A nanobody against a MORN repeat-containing protein

The target is a MORN repeat-containing protein from Liquorilactobacillus sucicola, possibly a single domain of it: MYDGRVVKNKFDGHGRLQLANHDRYVGHFAKGKFSGQGTFRSHEKWQYSGQFKEGAPDGSGVLTTADHHEYHGVFKKGVLLHAD

The starting binder is a 125-residue nanobody: QVQLVESGGGSVQAGGSLRLSCVASGDTDSIYLMGWFRQAPGKEREGVAALRTDDDTTYYADSVKGRFTVSLDNAKNTVYLQMNSLKPEDTALYYCAAPNRLFVVALKAEFYKYWGQGTQVTVSA

Modelled complex:
């Protein structure tokens, strides 16, 4: 379910992760958490592409809904106030 | 499961103040964000304010900024909306809400899963 480097039993560097519910992440990991640039795709057809910190969207990114609406902006701990 | 119950609605004249409360119960440890929404007759539900429960970061719609304040009492699992300088256009059914996911836009209702029953706010001219 994980394809990528492991350092001290934690996902590290660029990798791919598929969860049991078919959610997927492709991008960077640090200390076992989503970090840096990545794309998270939900089994419910929404996705986030952009910066991650400590496992959550943090920094510039785009949240795309299942009906293809895009919300651009700066996320903090998974939350965007205003979309561009 | 999360249950949300709003209170504090009522009728006031323009320029008045009201304070809404939202009490959360159930699996409250999973709540990281609480939002206030409102819906006027014939309009879509719109985001008013939101607050992160872990660091008290707040978010406001432009239409209420400077007039409304959202705050949290963690000991009581209660989020407040202080509404000052009320206008007739603030008349609406006000809802408290919480999402069940991490990737959200704070003031967009489509990202929220748990909703209260609503409390009516009426502001007369």
């Amino acid at each position: 379910m994980y394809d990528g480097r492991v350092v001290k039993n934690k996902f590290d560097g660029h990798g791919r992760l598929q969860l049991a519910n078919h959610d997927r992440y492709v991008g960077h990991f640090a200390k076992g958490k989503f970090s840096g640039q990545g794309t998270f795709r939900s089994h419910e057809k929404w996705q986030y592409s952009g910066q991650f910190k400590e496992g959550a969207p943090d920094g510039s990114g785009v949240l795309t809904t299942a009906d293809h609406h895009e919300y651009h902006g700066v996320f903090k701990k998974g939350v965007l106030l205003h979309a561009d | 499961q999360v249950q949300l119950v709003e209170s504090g609605g009522g009728s006031v004249q323009a320029g008045g103040s009201l304070r809404l409360s939202c009490v959360a119960s159930g699996d409250t440890d999973s709540i990281y964000l609480m939002g206030w929404f409102r819906q006027a007759p014939g309009k879509e539900r719109e985001g008013v304010a939101a607050l992160r429960t872990d660091d008290d970061t707040t978010y406001y719609a432009d239409s209420v900024k400077g007039r409304f304040t959202v705050s949290l009492d963690n000991a009581k699992n209660t989020v407040y909306l202080q509404m000052n300088s009320l206008k007739p256009e603030d008349t609406a059914l006000y809802y408290c809400a919480a999402p069940n996911r991490l990737f959200v836009v704070a003031l967009k209702a489509e990202f929220y899963k748990y909703w209260g029953q609503g409390t009516q706010v009426t502001v007369s001219a």

On the target, the site comprises strand residues F40, W46, Y48, F52, L63, T65, H69 and Y71, together with loop residues G55 to P57, D67 and F75 to H82. Each chain is numbered sequentially, without an antibody numbering scheme. All structures and binding outcomes here come from computational prediction, and none is measured. Each variant is made from, and compared with, the working design, meaning the best binder up to that point.

1. Problem: The binder's D55, in CDR2, forms a salt bridge with target K77. Is binding impaired by D55S? Solution: No, predicted binding is essentially preserved. S55 makes no lasting contact, and the neighbouring D54 also loses its salt bridge to target K77. These charge pairs seem to contribute little, perhaps because water competes for them. The working design keeps D55.

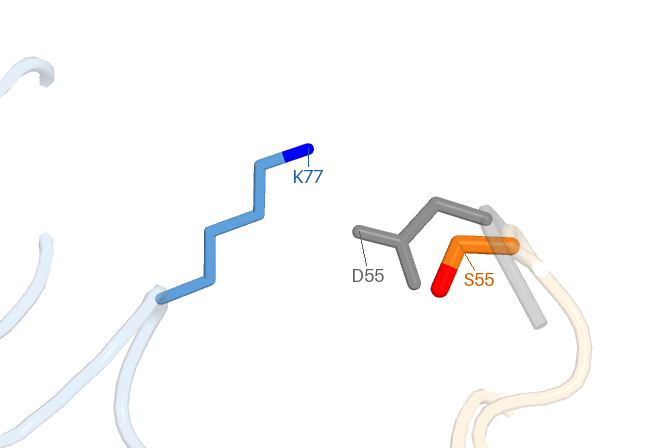
D55S beside target K77, with the old side chain in gray, the new one in orange and the target's residues in blue. Each close-up shows one of several predicted models, with close polar atoms joined by dashes; a bond that most other predictions lack is treated as absent in the text.

2. Problem: R52, in CDR2, lies against target K77 and hydrogen-bonds to its backbone, bringing two positive charges close together. How would R52K change the binder's engagement with the target? Solution: It weakens predicted engagement, and the variant cannot be placed reliably on the target. Lysine may keep the charge repulsion while failing to reproduce arginine's hydrogen bond. R52 stays.

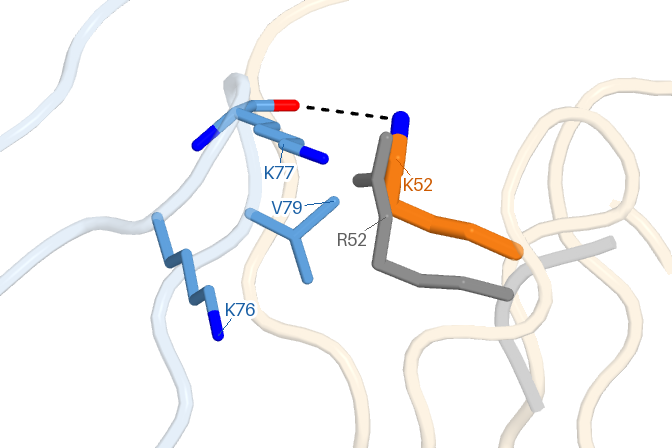
R52K with target K76, K77 and V79.

3. Problem: F111, in CDR3, rests against target L63, T65 and Y71. Say whether F111V hurts or helps binding. Solution: It hurts, according to the prediction, and no dependable binding arrangement emerges. Valine is hydrophobic too, but probably too short to cover the surface that the phenyl ring spans. The replacement is discarded.

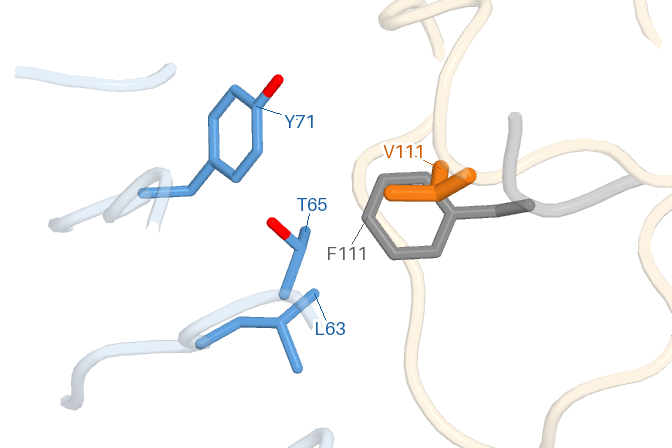
F111V with target L63, T65 and Y71.

4. Problem: F103, in CDR3, nestles among target F40, W46, Y48, F52 and P57. After F103H, does the binder bind more or less avidly? Solution: Less avidly, the modelling suggests, with the complex left uncertain. Histidine keeps a ring, but a smaller and more polar one, which likely suits this aromatic pocket poorly. F103 is retained.

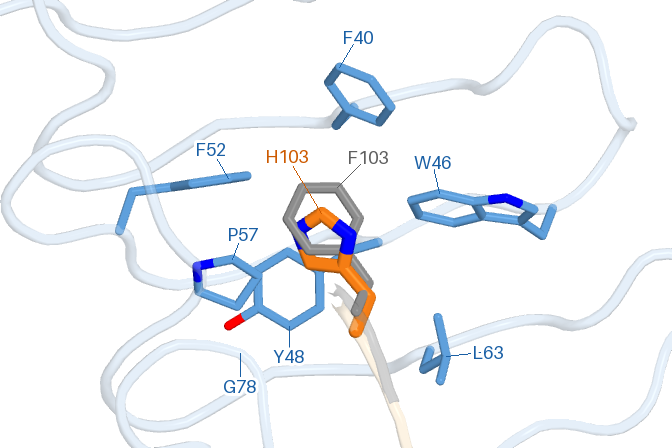
F103H among target F40, W46, Y48, F52 and P57.

5. Problem: L107, in CDR3, touches target L81. If L107I were the only difference from the working design, would binding remain the same? Solution: Yes, it is expected to stay about the same. I107 still meets target L81, although the binder's D54 loses its salt bridge to target K77. Either isomer apparently supplies enough nonpolar surface. With no clear gain, L107 stays.

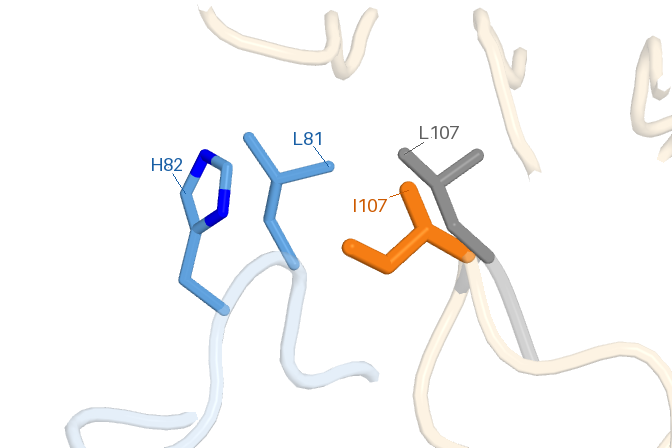
L107I with target L81 and H82.

6. Problem: K108, in CDR3, leans against target Y71. Is binding impaired by K108S? Solution: No, computed binding is roughly preserved. S108 hydrogen-bonds to target Y71, while the binder's D54 loses its salt bridge to target K77 and its L107 parts from target L81. The new bond may offset these losses, or all may be minor. The variant is not adopted.

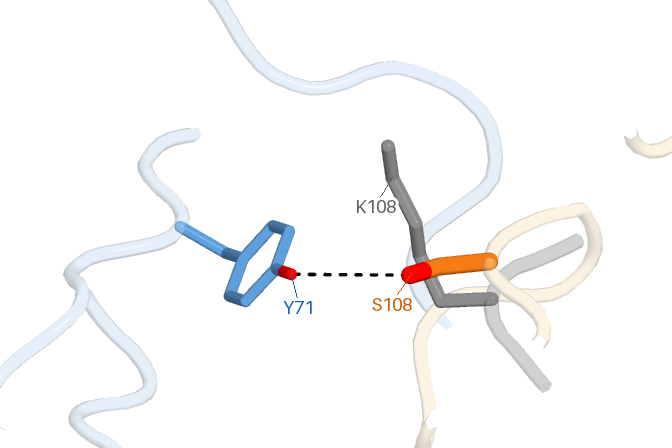
K108S beside target Y71.

7. Problem: The binder's K108 still lies along target Y71. How would K108E change engagement with the target? Solution: It strengthens predicted engagement. E108 touches the same tyrosine, so the contacts do not explain the gain. The reversed charge may suit the wider surroundings, but that is conjecture. K108E enters the working design.

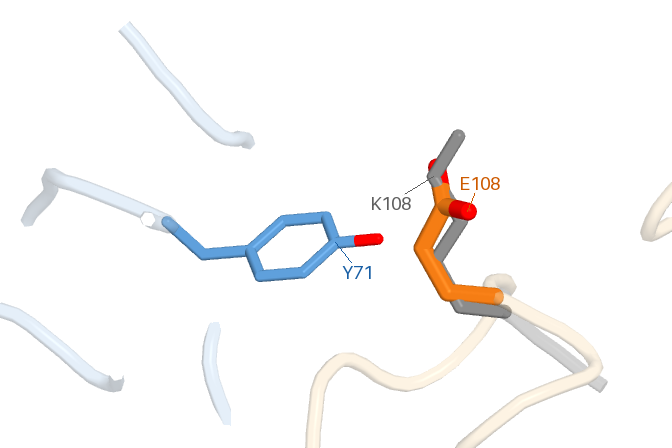
K108E beside target Y71.

8. Problem: In the working design, D54 in CDR2 only grazes target K77. In CDR3, P99 has no consistent contact and L102 just brushes target G78. Say whether D54E, P99V and L102M together hurt or help binding. Solution: They help, by a large predicted margin. E54 and V99 make no lasting contacts, but M102 lies across target A56, P57 and G78. The binder's F103 picks up contact with target Y48 and a backbone hydrogen bond to G78, and its E110 gains a hydrogen bond to target H69. R52 loses its bond to the backbone of target K77. Flexible methionine may help seat CDR3, though the gain cannot be assigned to any one replacement. All three are carried forward.

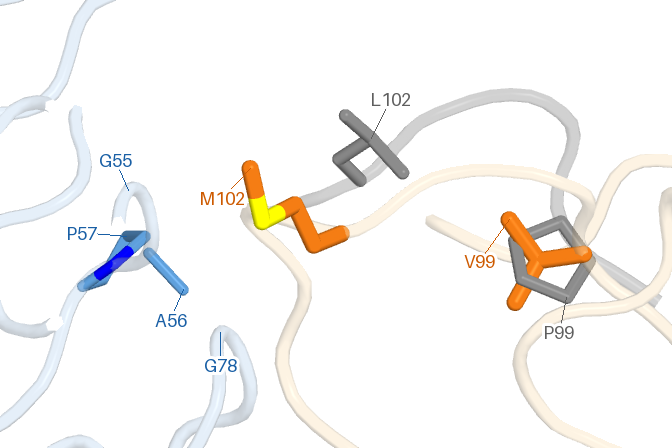
L102M and P99V with target G55, A56, P57 and G78.

9. Problem: The binder's M102 now covers target A56, P57 and G78. After M102P, does the binder bind more or less avidly? Solution: Less avidly, by prediction. P102 keeps only a glancing contact with target G78. Proline probably lacks the reach for this patch, and it also constrains the backbone next to the binder's F103. M102 stays.

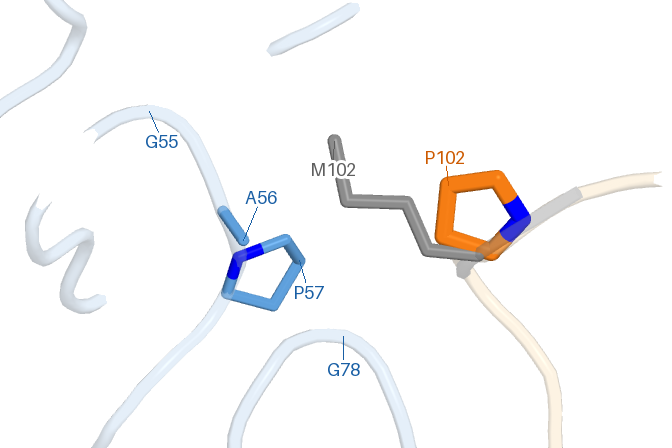
M102P with target G55, A56, P57 and G78.

10. Problem: L33, in CDR1, contacts target V79. If L33W were the only difference from the working design, would binding remain the same? Solution: No, it is predicted to decrease sharply, and the variant finds no convincing position on the target. The bulky indole may crowd target V79 or disturb the binder's own loops. L33 is kept.

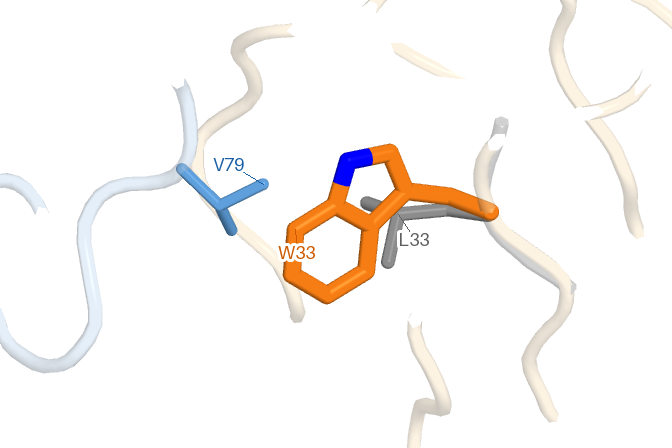
L33W near target V79, with the variant overlaid on the earlier design's pose.

11. Problem: In CDR1, Y32 hydrogen-bonds to the backbone of target K77, and both Y32 and L33 touch target V79. The binder's F103 fills the aromatic pocket and bonds through its backbone to target G78. Is binding impaired by Y32H, L33P and F103Y together? Solution: Yes, predicted binding is severely impaired, and no trustworthy complex is obtained. Histidine may fall short of the hydrogen bond, proline may distort CDR1, and tyrosine may push a hydroxyl into a nonpolar space. Their effects cannot be separated, and none is kept.

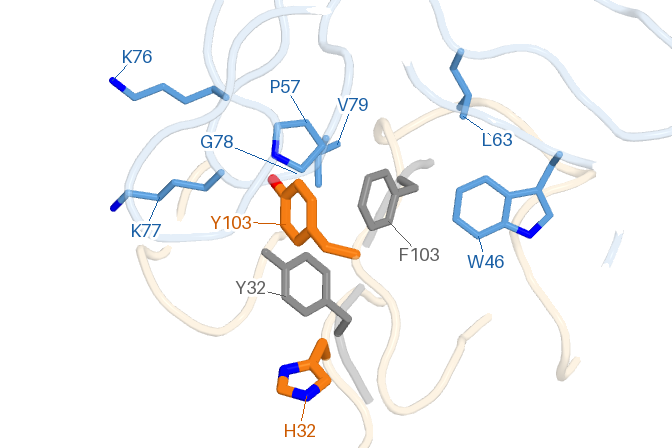
F103Y and Y32H with target W46, P57, K77 and V79, overlaid on the earlier design's pose.

12. Problem: In CDR3, V105, E108 and F111 all meet target Y71. V105 also touches target L80, and F111 touches target L63 and T65. How would V105S, E108D and F111L together change engagement? Solution: They greatly weaken predicted engagement. S105 keeps target L80 but loses Y71, L111 keeps target L63 and Y71 but loses T65, and D108 stays against target Y71. The binder's Y59 also parts from target L81. Thinner hydrophobic cover around the target's tyrosine is a plausible cause, though no single replacement can be blamed. The working design is unchanged.

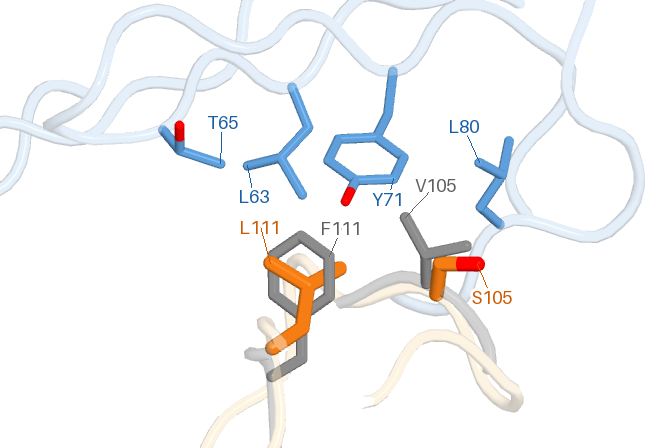
F111L and V105S with target L63, T65, Y71 and L80.

13. Problem: The binder's E54 has no stable contact, its M102 spans target A56, P57 and G78, and its E108 touches target Y71. Say whether restoring the starting residues with E54D, M102L and E108K hurts or helps. Solution: It hurts predicted binding. D54 finds no steady partner, L102 reaches only target G78, and K108 still meets target Y71. The binder's R52 regains its bond to the backbone of target K77, while its E110 loses the bond to target H69. The decline fits the earlier results at positions 102 and 108 without showing which matters more. The reversions are dropped.

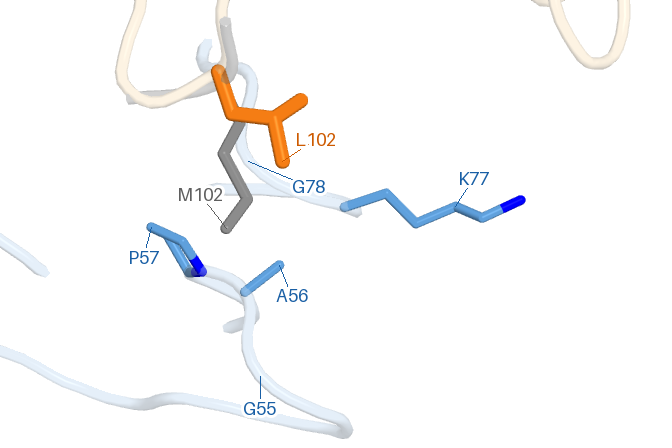
M102L with target A56, P57, K77 and G78.

14. Problem: The binder's D56, in CDR2, makes no persistent contact with the target. After D56G, does the binder bind more or less avidly? Solution: Apparently neither, as modelled binding looks about unchanged. G56 makes no lasting contact either, so this side chain probably matters little to the interface. D56 remains.

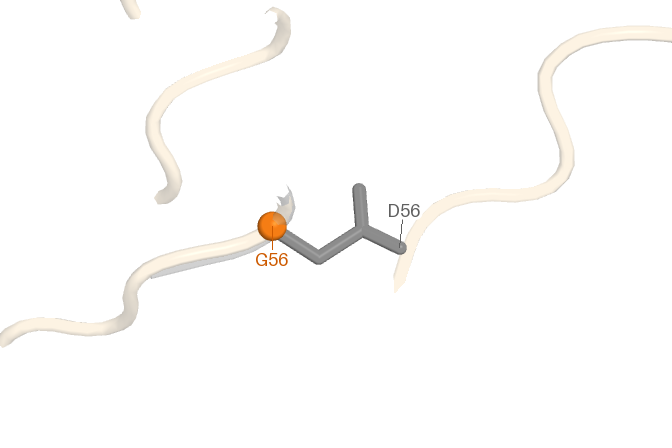
D56G, with no target residue near enough to be drawn.

15. Problem: The binder's R52 still lies against target K77, positive charge near positive charge, but now lacks its backbone hydrogen bond. If R52L were the only difference from the working design, would binding remain the same? Solution: No, it is expected to increase. L52 keeps the contact with target K77. Leucine can likely rest against that lysine's hydrocarbon stem without repelling its tip, a relief that the still positive R52K could not offer. R52L joins the working design.

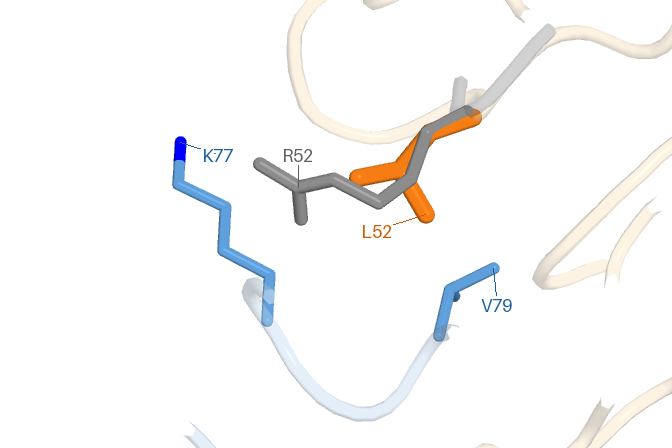
R52L with target K77 and V79.

16. Problem: V104, in CDR3, forms backbone hydrogen bonds with target G78 and L80 and touches target V79. Is binding impaired by V104L? Solution: Yes, predicted binding is impaired. L104 retains all these contacts, so they do not account for the loss. Valine's compact, beta-branched side chain may better support the extended backbone of this strand-like pairing. V104 stays.

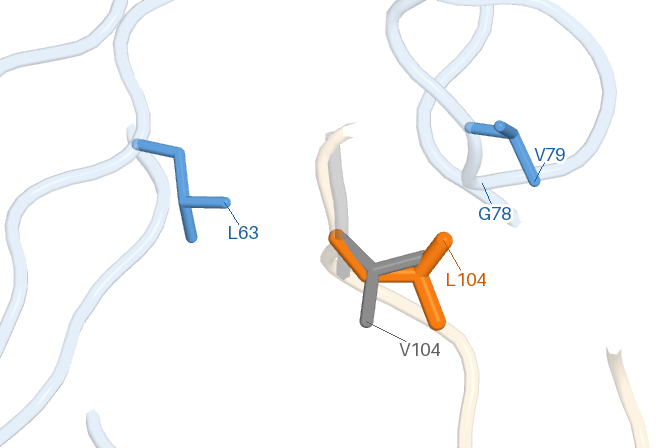
V104L with target L63, G78 and V79.

17. Problem: The binder's Y32 hydrogen-bonds to the backbone of target K77, and Y59, in CDR2, rests against target V79 and L81. Its F103 occupies the aromatic pocket and bonds to the backbone of target G78. How would Y32E, Y59W and F103E together change engagement? Solution: They weaken predicted engagement drastically, leaving the binder's placement unresolved. Burying a carboxylate in the pocket is likely costly, in line with F103H, but the other two replacements may contribute as well. None is adopted.

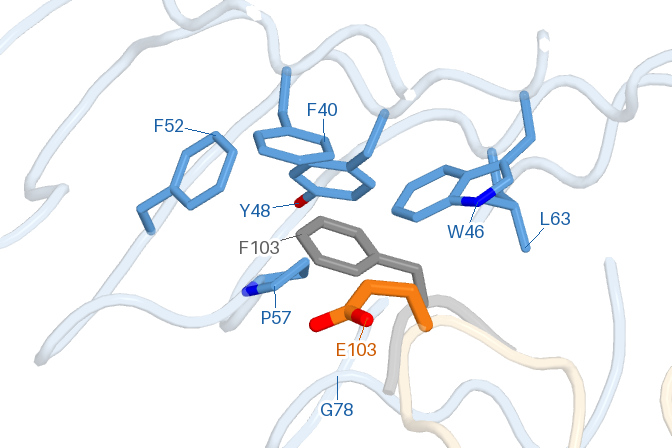
F103E among target F40, W46, Y48, F52 and P57.

The best design overall is variant 15, which carries R52L, D54E, P99V, L102M and K108E. Its interface is modelled with confidence, and its predicted binding is far better than that of the starting binder.

Its sequence is: QVQLVESGGGSVQAGGSLRLSCVASGDTDSIYLMGWFRQAPGKEREGVAALLTEDDTTYYADSVKGRFTVSLDNAKNTVYLQMNSLKPEDTALYYCAAVNRMFVVALEAEFYKYWGQGTQVTVSA

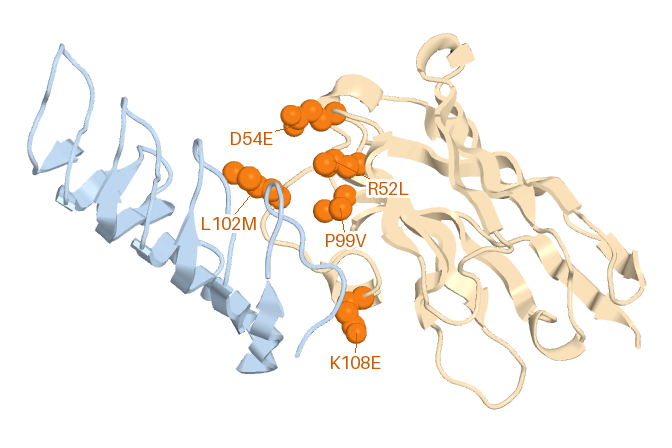
The final complex, with the target in pale blue, the binder in pale orange and the side chains that differ from the start as orange spheres.

For this target, the predictions favor an interface carried mainly by CDR3. Phenylalanine at binder position 103 fills the pocket of target F40, W46, Y48, F52 and P57, with the binder's R101 also against W46. The backbones of binder residues 103, 104 and 106 hydrogen-bond to the target at G78 and L80, and valine is preferred to leucine at 104. Position 102 appears to suit a long, flexible nonpolar side chain, such as methionine, that reaches target A56 and P57.

Around target Y71, the predictions favor a large hydrophobic ring at binder position 111 and glutamate at 108, supported by the binder's V105 and by its E110, which hydrogen-bonds to target H69 and Y71. Beside target K77, they favor an uncharged, aliphatic residue at binder position 52. The binder's Y32 and Y59 add contacts along the target's K77 to L81 loop, though neither is tested alone. Binder positions 55, 56 and 107 tolerate the replacements tried.

The predictions argue against polar side chains at binder position 103, a small one at 111, proline at 102, tryptophan at 33 and a positive charge at 52.